# Tuning a minibinder against a plasmid mobilization protein

The target is a plasmid mobilization protein from an unclassified Microcoleus, possibly just one domain of it.

Target: MPRQLHRTETYLLRLTPQEKETWTSMAISARLTIAELIRKRMAGCHIKTITRINFQVHLLLGEITQNLLQISQNLDQIDYQNASQIDSIVKTIDKIRLQLLSTDTTD

Starting binder: MSEKEIEEIIRKLRRVARLLREYKKLLKKADSKDRKELVELAIELIKPVIEINLEIFKKIEKE

Predicted starting complex, target first:
């Protein structure tokens, strides 16, 4: 008795004509149905869940550094010392952003 | 660390991002005698950023 999963759920995916033609050609070349092609791609697609969370933190820190740099630029005309402190913090944040992305590359 | 702790960090970062966007609006209107108050507010916004950075560094070092 196979432990085969019964597929009872449906999801409608809208495609451009070019996407449909491309995916159909790929499926034919691989001797798969479109559904089989999609399933094989998802099975072989390693979505880095930990990396996705790290990437989300990376994006948020990027927004923060952009805002801090704008604040530093405008503050530089008012208070150079505090602008310099903000620039230093931006550098520290950028170091963290790089570490968040590079932990998945084991090279 | 747990996914729950990472979600809390994301929540804190989103709050800081909103506060920094509001501070930018104040800085564009920066006029006259509000200079010292703007500097003090910037420092108060930076403190939670430093704390969040330290939390993230600790988690990265454990990995």
């Amino acid at each position: 008795m196979p432990r085969q999963l019964h597929r009872t759920e449906t999801y409608l995916l809208r495609l451009t004509p070019q996407e449909k033609e491309t995916w159909t050609s790929m499926a034919i070349s691989a001797r798969l149905t479109i559904a089989e092609l999609i399933r094989k791609r998802m099975a072989g697609c390693h979505i880095k869940t930990i990396t996705r969370i790290n990437f989300q933190v990376h994006l948020l820190l990027g927004e923060i550094t952009q805002n801090l740099l704008q604040i530093s630029q405008n503050l530089d005309q008012i208070d150079y010392q505090n602008a310099s402190q903000i620039d230093s913090i931006v550098k520290t944040i950028d170091k963290i952003r790089l570490q968040l992305l590079s932990t998945d590359t084991t090279d | 660390m747990s996914e729950k702790e990472i979600e809390e960090i994301i929540r804190k970062l989103r709050r800081v991002a909103r506060l920094l966007r509001e501070y930018k609006k104040l800085l564009k209107k920066a006029d006259s005698k509000d200079r010292k108050e703007l500097v003090e507010l910037a420092i108060e916004l930076i403190k939670p950023v430093i704390e969040i950075n330290l939390e993230i560094f600790k988690k990265i070092e454990k990995e």

The site spans target residues I53 to D104, mostly helical, with a loop from N74 to D79. The binder has two helices and initially no reliable placement on the target. All structures and outcomes here are computed, not measured.

## Variant 1

Binder helix 2 takes I to V at position 43 and F to D at position 57, neither with dependable contacts. Set against the starting design, the variant's predicted binding is inferior. Its placement stays uncertain, so contacts offer no explanation, and the start remains the running best.

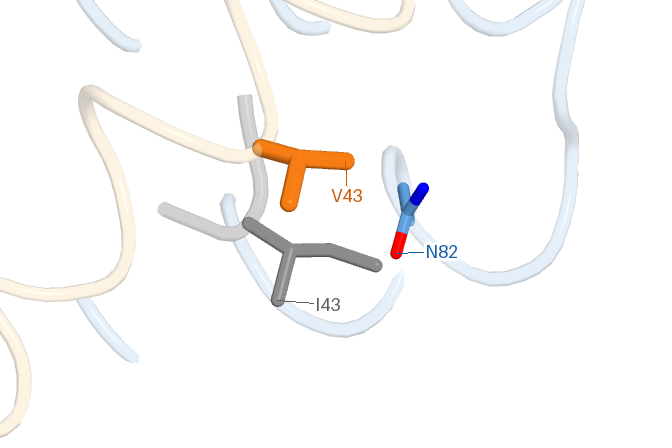
I to V at binder position 43 near target N82, with old side chains gray, new ones orange and target residues blue. Here and below, any dashes link polar atoms that lie close in one sampled model; some don't hold up in repeat predictions, and the text doesn't count them.

## Variant 2

Next come A to L at position 17 in helix 1 and V to N at position 39 in helix 2, again with no known contacts. The binder is now predicted to bind more readily and becomes the running best. L17 rests against target E63 and I64, while N39 grazes target L75, I78, D79 and N82. A larger nonpolar group and a polar amide plausibly suit these spots, though their contributions cannot be separated.

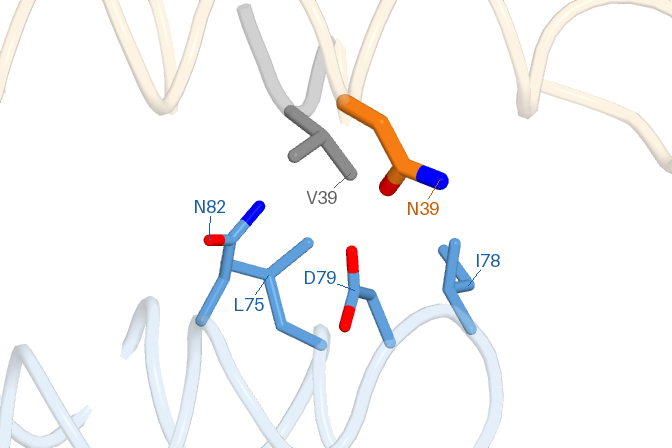
V to N at binder position 39, with target L75, I78, D79 and N82.

## Variant 3

The substitutions are I to R at position 9, which brushes target V57, and I to F at position 50, which meets target I89. The variant is expected to bind far less strongly and is dropped. It loses any reliable placement, perhaps because a charge or a bulky ring fits these nonpolar spots poorly.

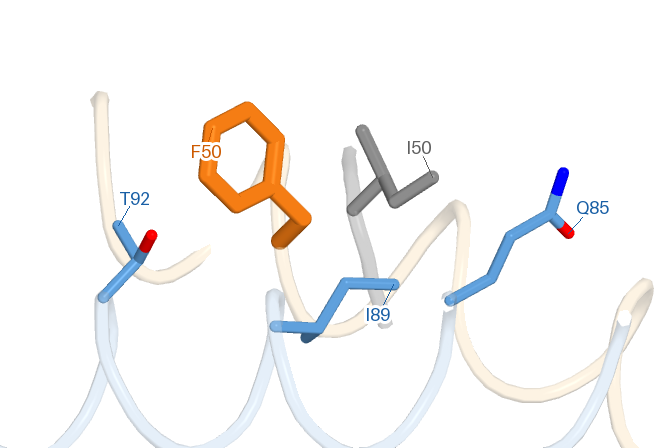
I to F at binder position 50, with target Q85, I89 and T92.

## Variant 4

This variant combines I to M at position 6, I to L at position 60 and E to Q at position 63. The isoleucines touch target I53 and L100 respectively; the glutamate has no steady partner. It is a stronger predicted binder than the running best, and all three substitutions carry forward. Flexible M6 reaches target V57 as well as I53, binder L60 keeps its partner, and binder N53 and I56 gain target I96. Broader packing at this end may be the reason.

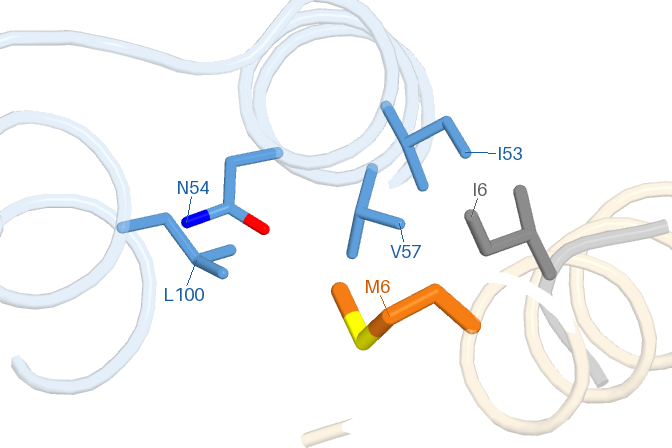
I to M at binder position 6, with target I53, N54, V57 and L100.

## Variant 5

Here the changes are E to Y at position 7, L to F at position 27 and I to M at position 56. E7 has no steady partner, L27 touches target N74, and I56 touches target L61 and I96. The modelled interface becomes neither stronger nor weaker, so the running best stays. Y7 gains target I53 and M56 adds target V57, but binder N53 loses target I96, so gains and losses may cancel.

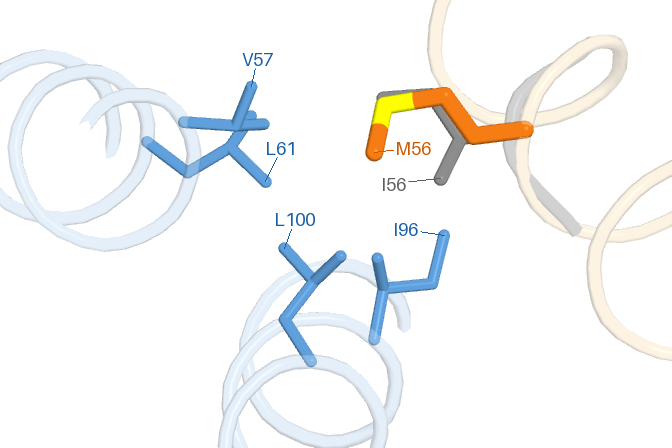
I to M at binder position 56, with target V57, L61, I96 and L100.

## Variant 6

The substitutions are L to G at position 13, N to R at position 39 and I to P at position 43. L13 lies against target V57, L60, L61 and I64, N39 against target L75 and D79, and I43 against target N82. In silico, affinity is on par with the running best, which is retained. G13 and P43 make only glancing contact, and R39 keeps target D79. The tolerance is unexplained, since glycine and proline also tend to destabilize helices.

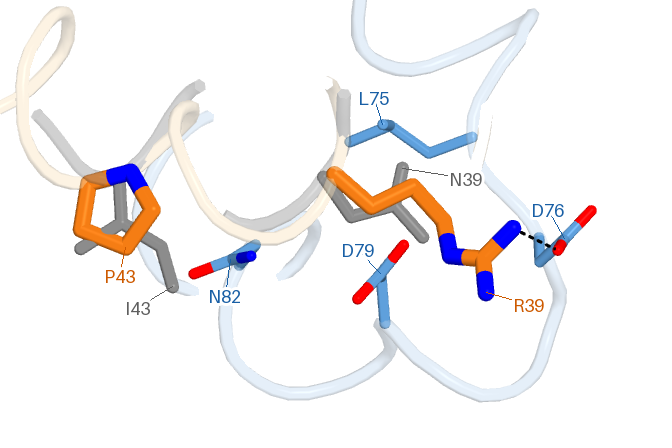
N to R at binder position 39 and I to P at 43, with target L75, D76, D79 and N82.

## Variant 7

Y to F at position 23 removes the hydroxyl from a ring touching target I71. Predicted binding is indistinguishable from the running best, and Y23 stays. F23 keeps that contact, suggesting the hydroxyl adds little.

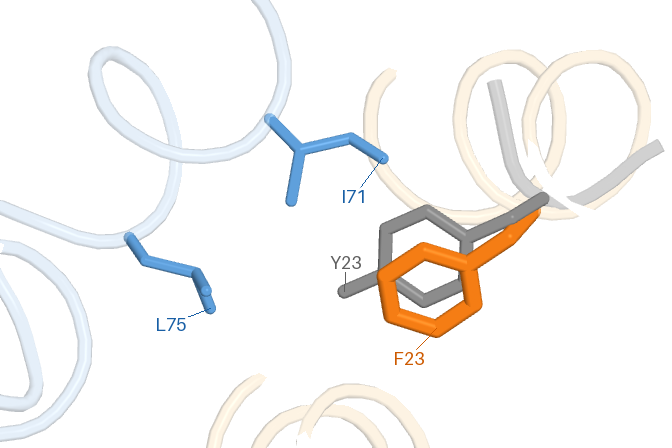
Y to F at binder position 23, with target I71 and L75.

## Variant 8

A to L at position 42 enlarges a helix 2 residue that only skims target I71 and L75. The binder is now expected to bind more readily and becomes the running best. L42 nestles among target I71, I78, N82 and I86. It probably fills a largely hydrophobic space that alanine leaves open, outweighing contacts lost by binder I43 and I56.

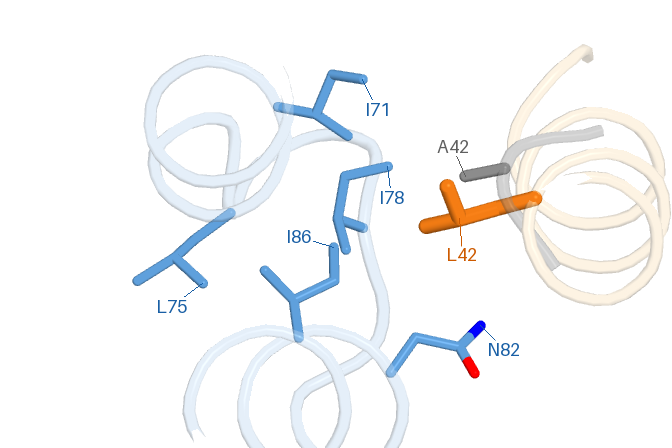
A to L at binder position 42, with target I71, L75, I78, N82 and I86.

## Variant 9

This variant has D to N at position 31, N to I at position 39 and L to S at position 42. Binder loop residue D31 makes a backbone hydrogen bond to target Q77. N39 now hydrogen-bonds to target N82 and the backbone of Q77 and D79, and L42 occupies its hydrophobic patch.

The variant is predicted to bind less strongly and is set aside. N31 and I39 lose the hydrogen bonds, while S42 trades its packing for a bond to target N82. Any of these losses could contribute.

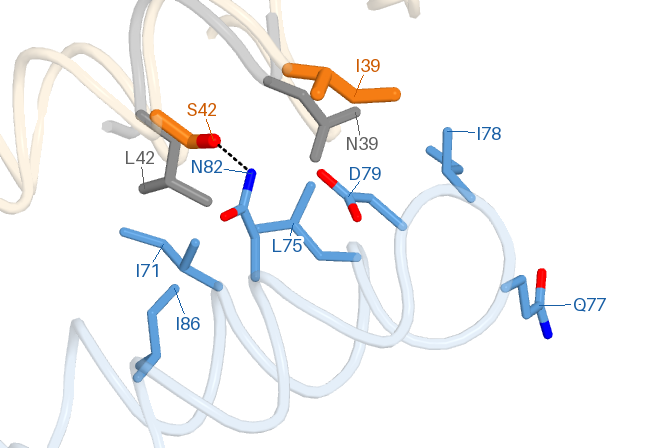
N to I at binder position 39 and L to S at 42, with target I71, Q77, I78, D79, N82 and I86.

## Variant 10

E to K at position 22 reverses a charge in helix 1 that has no steady target contact. The result is a weaker predicted binder, so E22 stays. K22 has no steady partner either, and the contacts do not explain the decline.

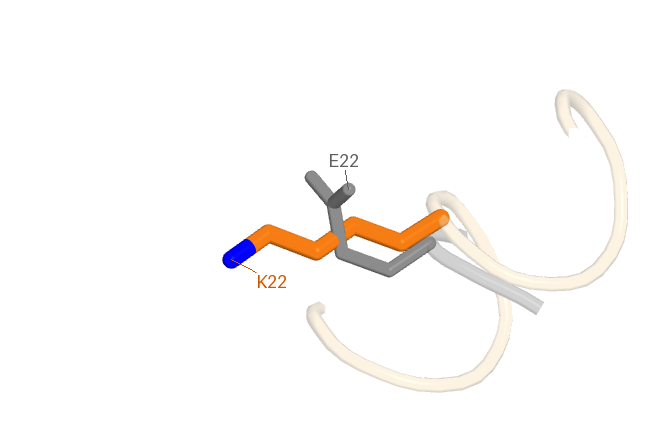
E to K at binder position 22, with no target residue near enough to draw.

## Variant 11

D to Y at position 31, the loop residue bonded to target Q77, accompanies R to T at position 35. R35 touches target Q77, hydrogen-bonds to the backbone of target L75, D76 and I78, and forms a salt bridge with target D79. The modelled interface becomes weaker, and the running best stands. Y31 loses contact and T35 only touches target I78. Short, uncharged threonine probably cannot replace arginine's network, though Y31 may share the blame.

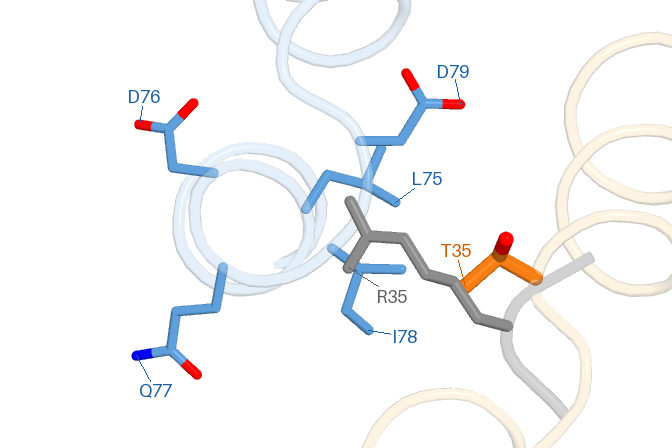
R to T at binder position 35, with target L75, D76, Q77, I78 and D79.

## Variant 12

The substitutions are L to Y at position 17, I to V at position 50 and F to L at position 57. L17 touches target E63 and I64, I50 touches target I89, and F57 grazes target Q99. Computed affinity declines, and none is kept. V50 retains its partner and L57 finds target I96, but Y17 exchanges target I64 for N67, and binder R21 loses its salt bridge with target E63. The ring may crowd this spot.

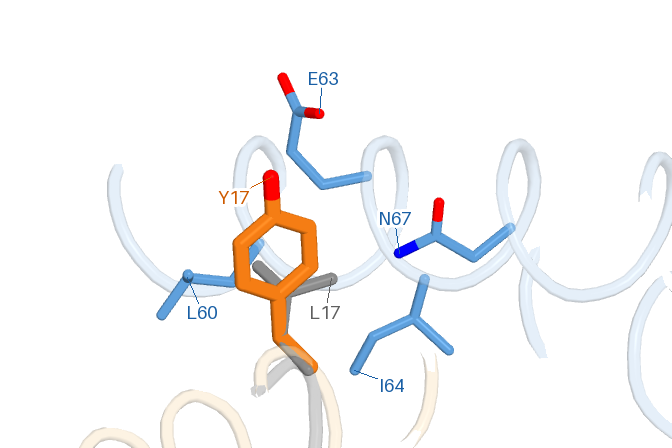
L to Y at binder position 17, with target L60, E63, I64 and N67.

## Variant 13

L to R at position 13 and L to A at position 17 replace the leucines flanking target I64. With them comes A to G at position 30, a loop residue brushing target Q77. Predicted binding is far inferior, and the variant is discarded. No reliable placement remains. Since glycine at 13 is tolerated in variant 6, burying a charge there or shrinking L17 may matter more than losing L13 itself.

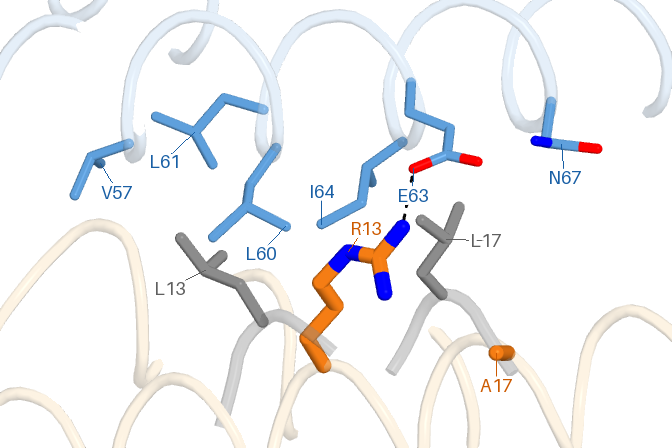
L to R at binder position 13 and L to A at 17, with target V57, L60, L61, E63, I64 and N67.

## Variant 14

S to V at position 32 changes a residue at the start of helix 2 that lightly touches target Q77. The binder is predicted to bind less readily, so S32 stays. V32 loses that touch, although neighbors gain contacts. Serine often caps helix starts, a role valine fills poorly, which may explain the result.

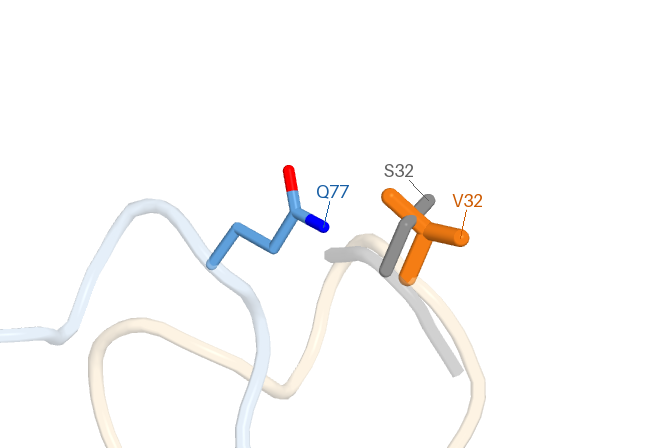
S to V at binder position 32, with target Q77.

## Variant 15

This variant makes A to V at position 30, R to M at position 35 and L to V at position 38. All three original residues touch target Q77, A30 only faintly, and R35 also bonds along that loop. The variant is expected to bind less strongly and is not kept. Both valines lose contact, and M35 merely rests on target I78. Methionine is long but uncharged, suggesting again that arginine's polar tip matters.

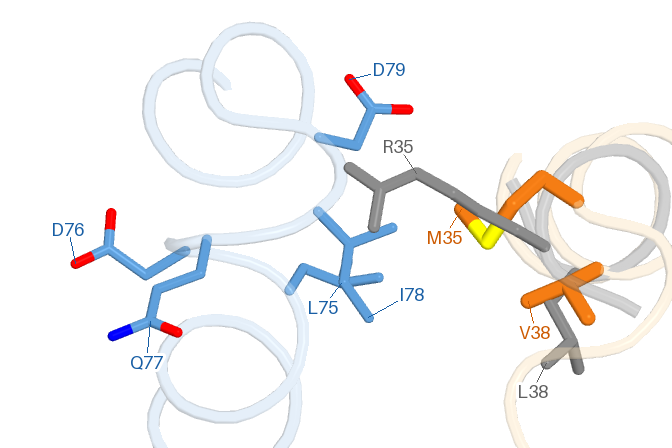
R to M at binder position 35 and L to V at 38, with target L75, D76, Q77, I78 and D79.

## Variant 16

L to V at position 20 shortens a helix 1 residue lying against target I64, N67 and L68. The variant is a weaker predicted binder, and L20 stays. V20 no longer reaches target I64, and binder L13 loses it too, although binder V16 picks it up. Leucine's extra length probably gives a snugger fit.

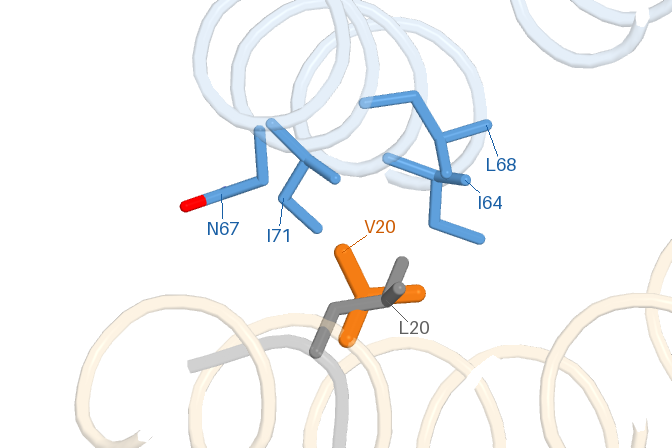
L to V at binder position 20, with target I64, N67, L68 and I71.

## The resulting design

Variant 8 is the best overall, carrying its own substitution and those of variants 2 and 4. It is predicted to bind far better than the start, with a confidently modelled interface.

Final binder: MSEKEMEEIIRKLRRVLRLLREYKKLLKKADSKDRKELNELLIELIKPVIEINLEIFKKLEKQ

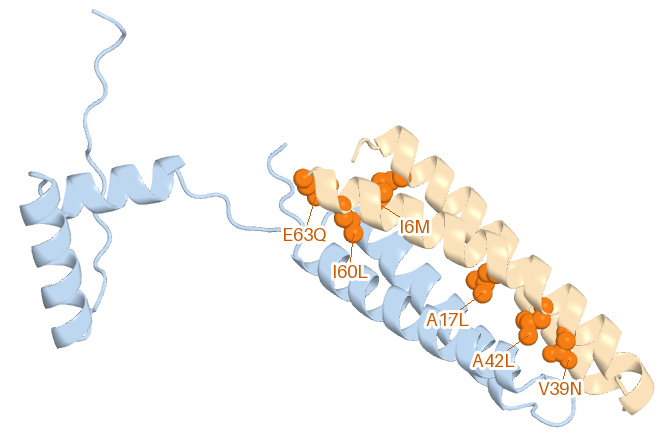
The whole complex, with the target pale blue, the binder pale orange and side chains that differ from the start as orange spheres.

## What this target wants

The predictions favor aliphatic side chains along the target's helices. Binder M6, I10, L13, L17 and L20 cover the stretch from target I53 to L68, while binder I46, I50, I56 and L60 follow target I86 to L100. Leucine at 42, beside target I71, I78 and I86, and leucine at 20 have the clearest support, each tested alone. Binder position 23 accepts either tyrosine or phenylalanine.

At the target's loop, the predictions favor polar partners: binder D31 for Q77, R35 for the backbone and D79, and N39 for the backbone and N82. On helix 1, binder R21 pairs with target E63, and K24 bonds to target N67 and Q70.

They disfavor lysine at binder position 22 and valine at 20 or 32. Less certainly, because these were tested in combinations, they argue against arginine at 9 or 13, rings at 17 or 50, small residues at 17 or 42, and replacing D31 or R35.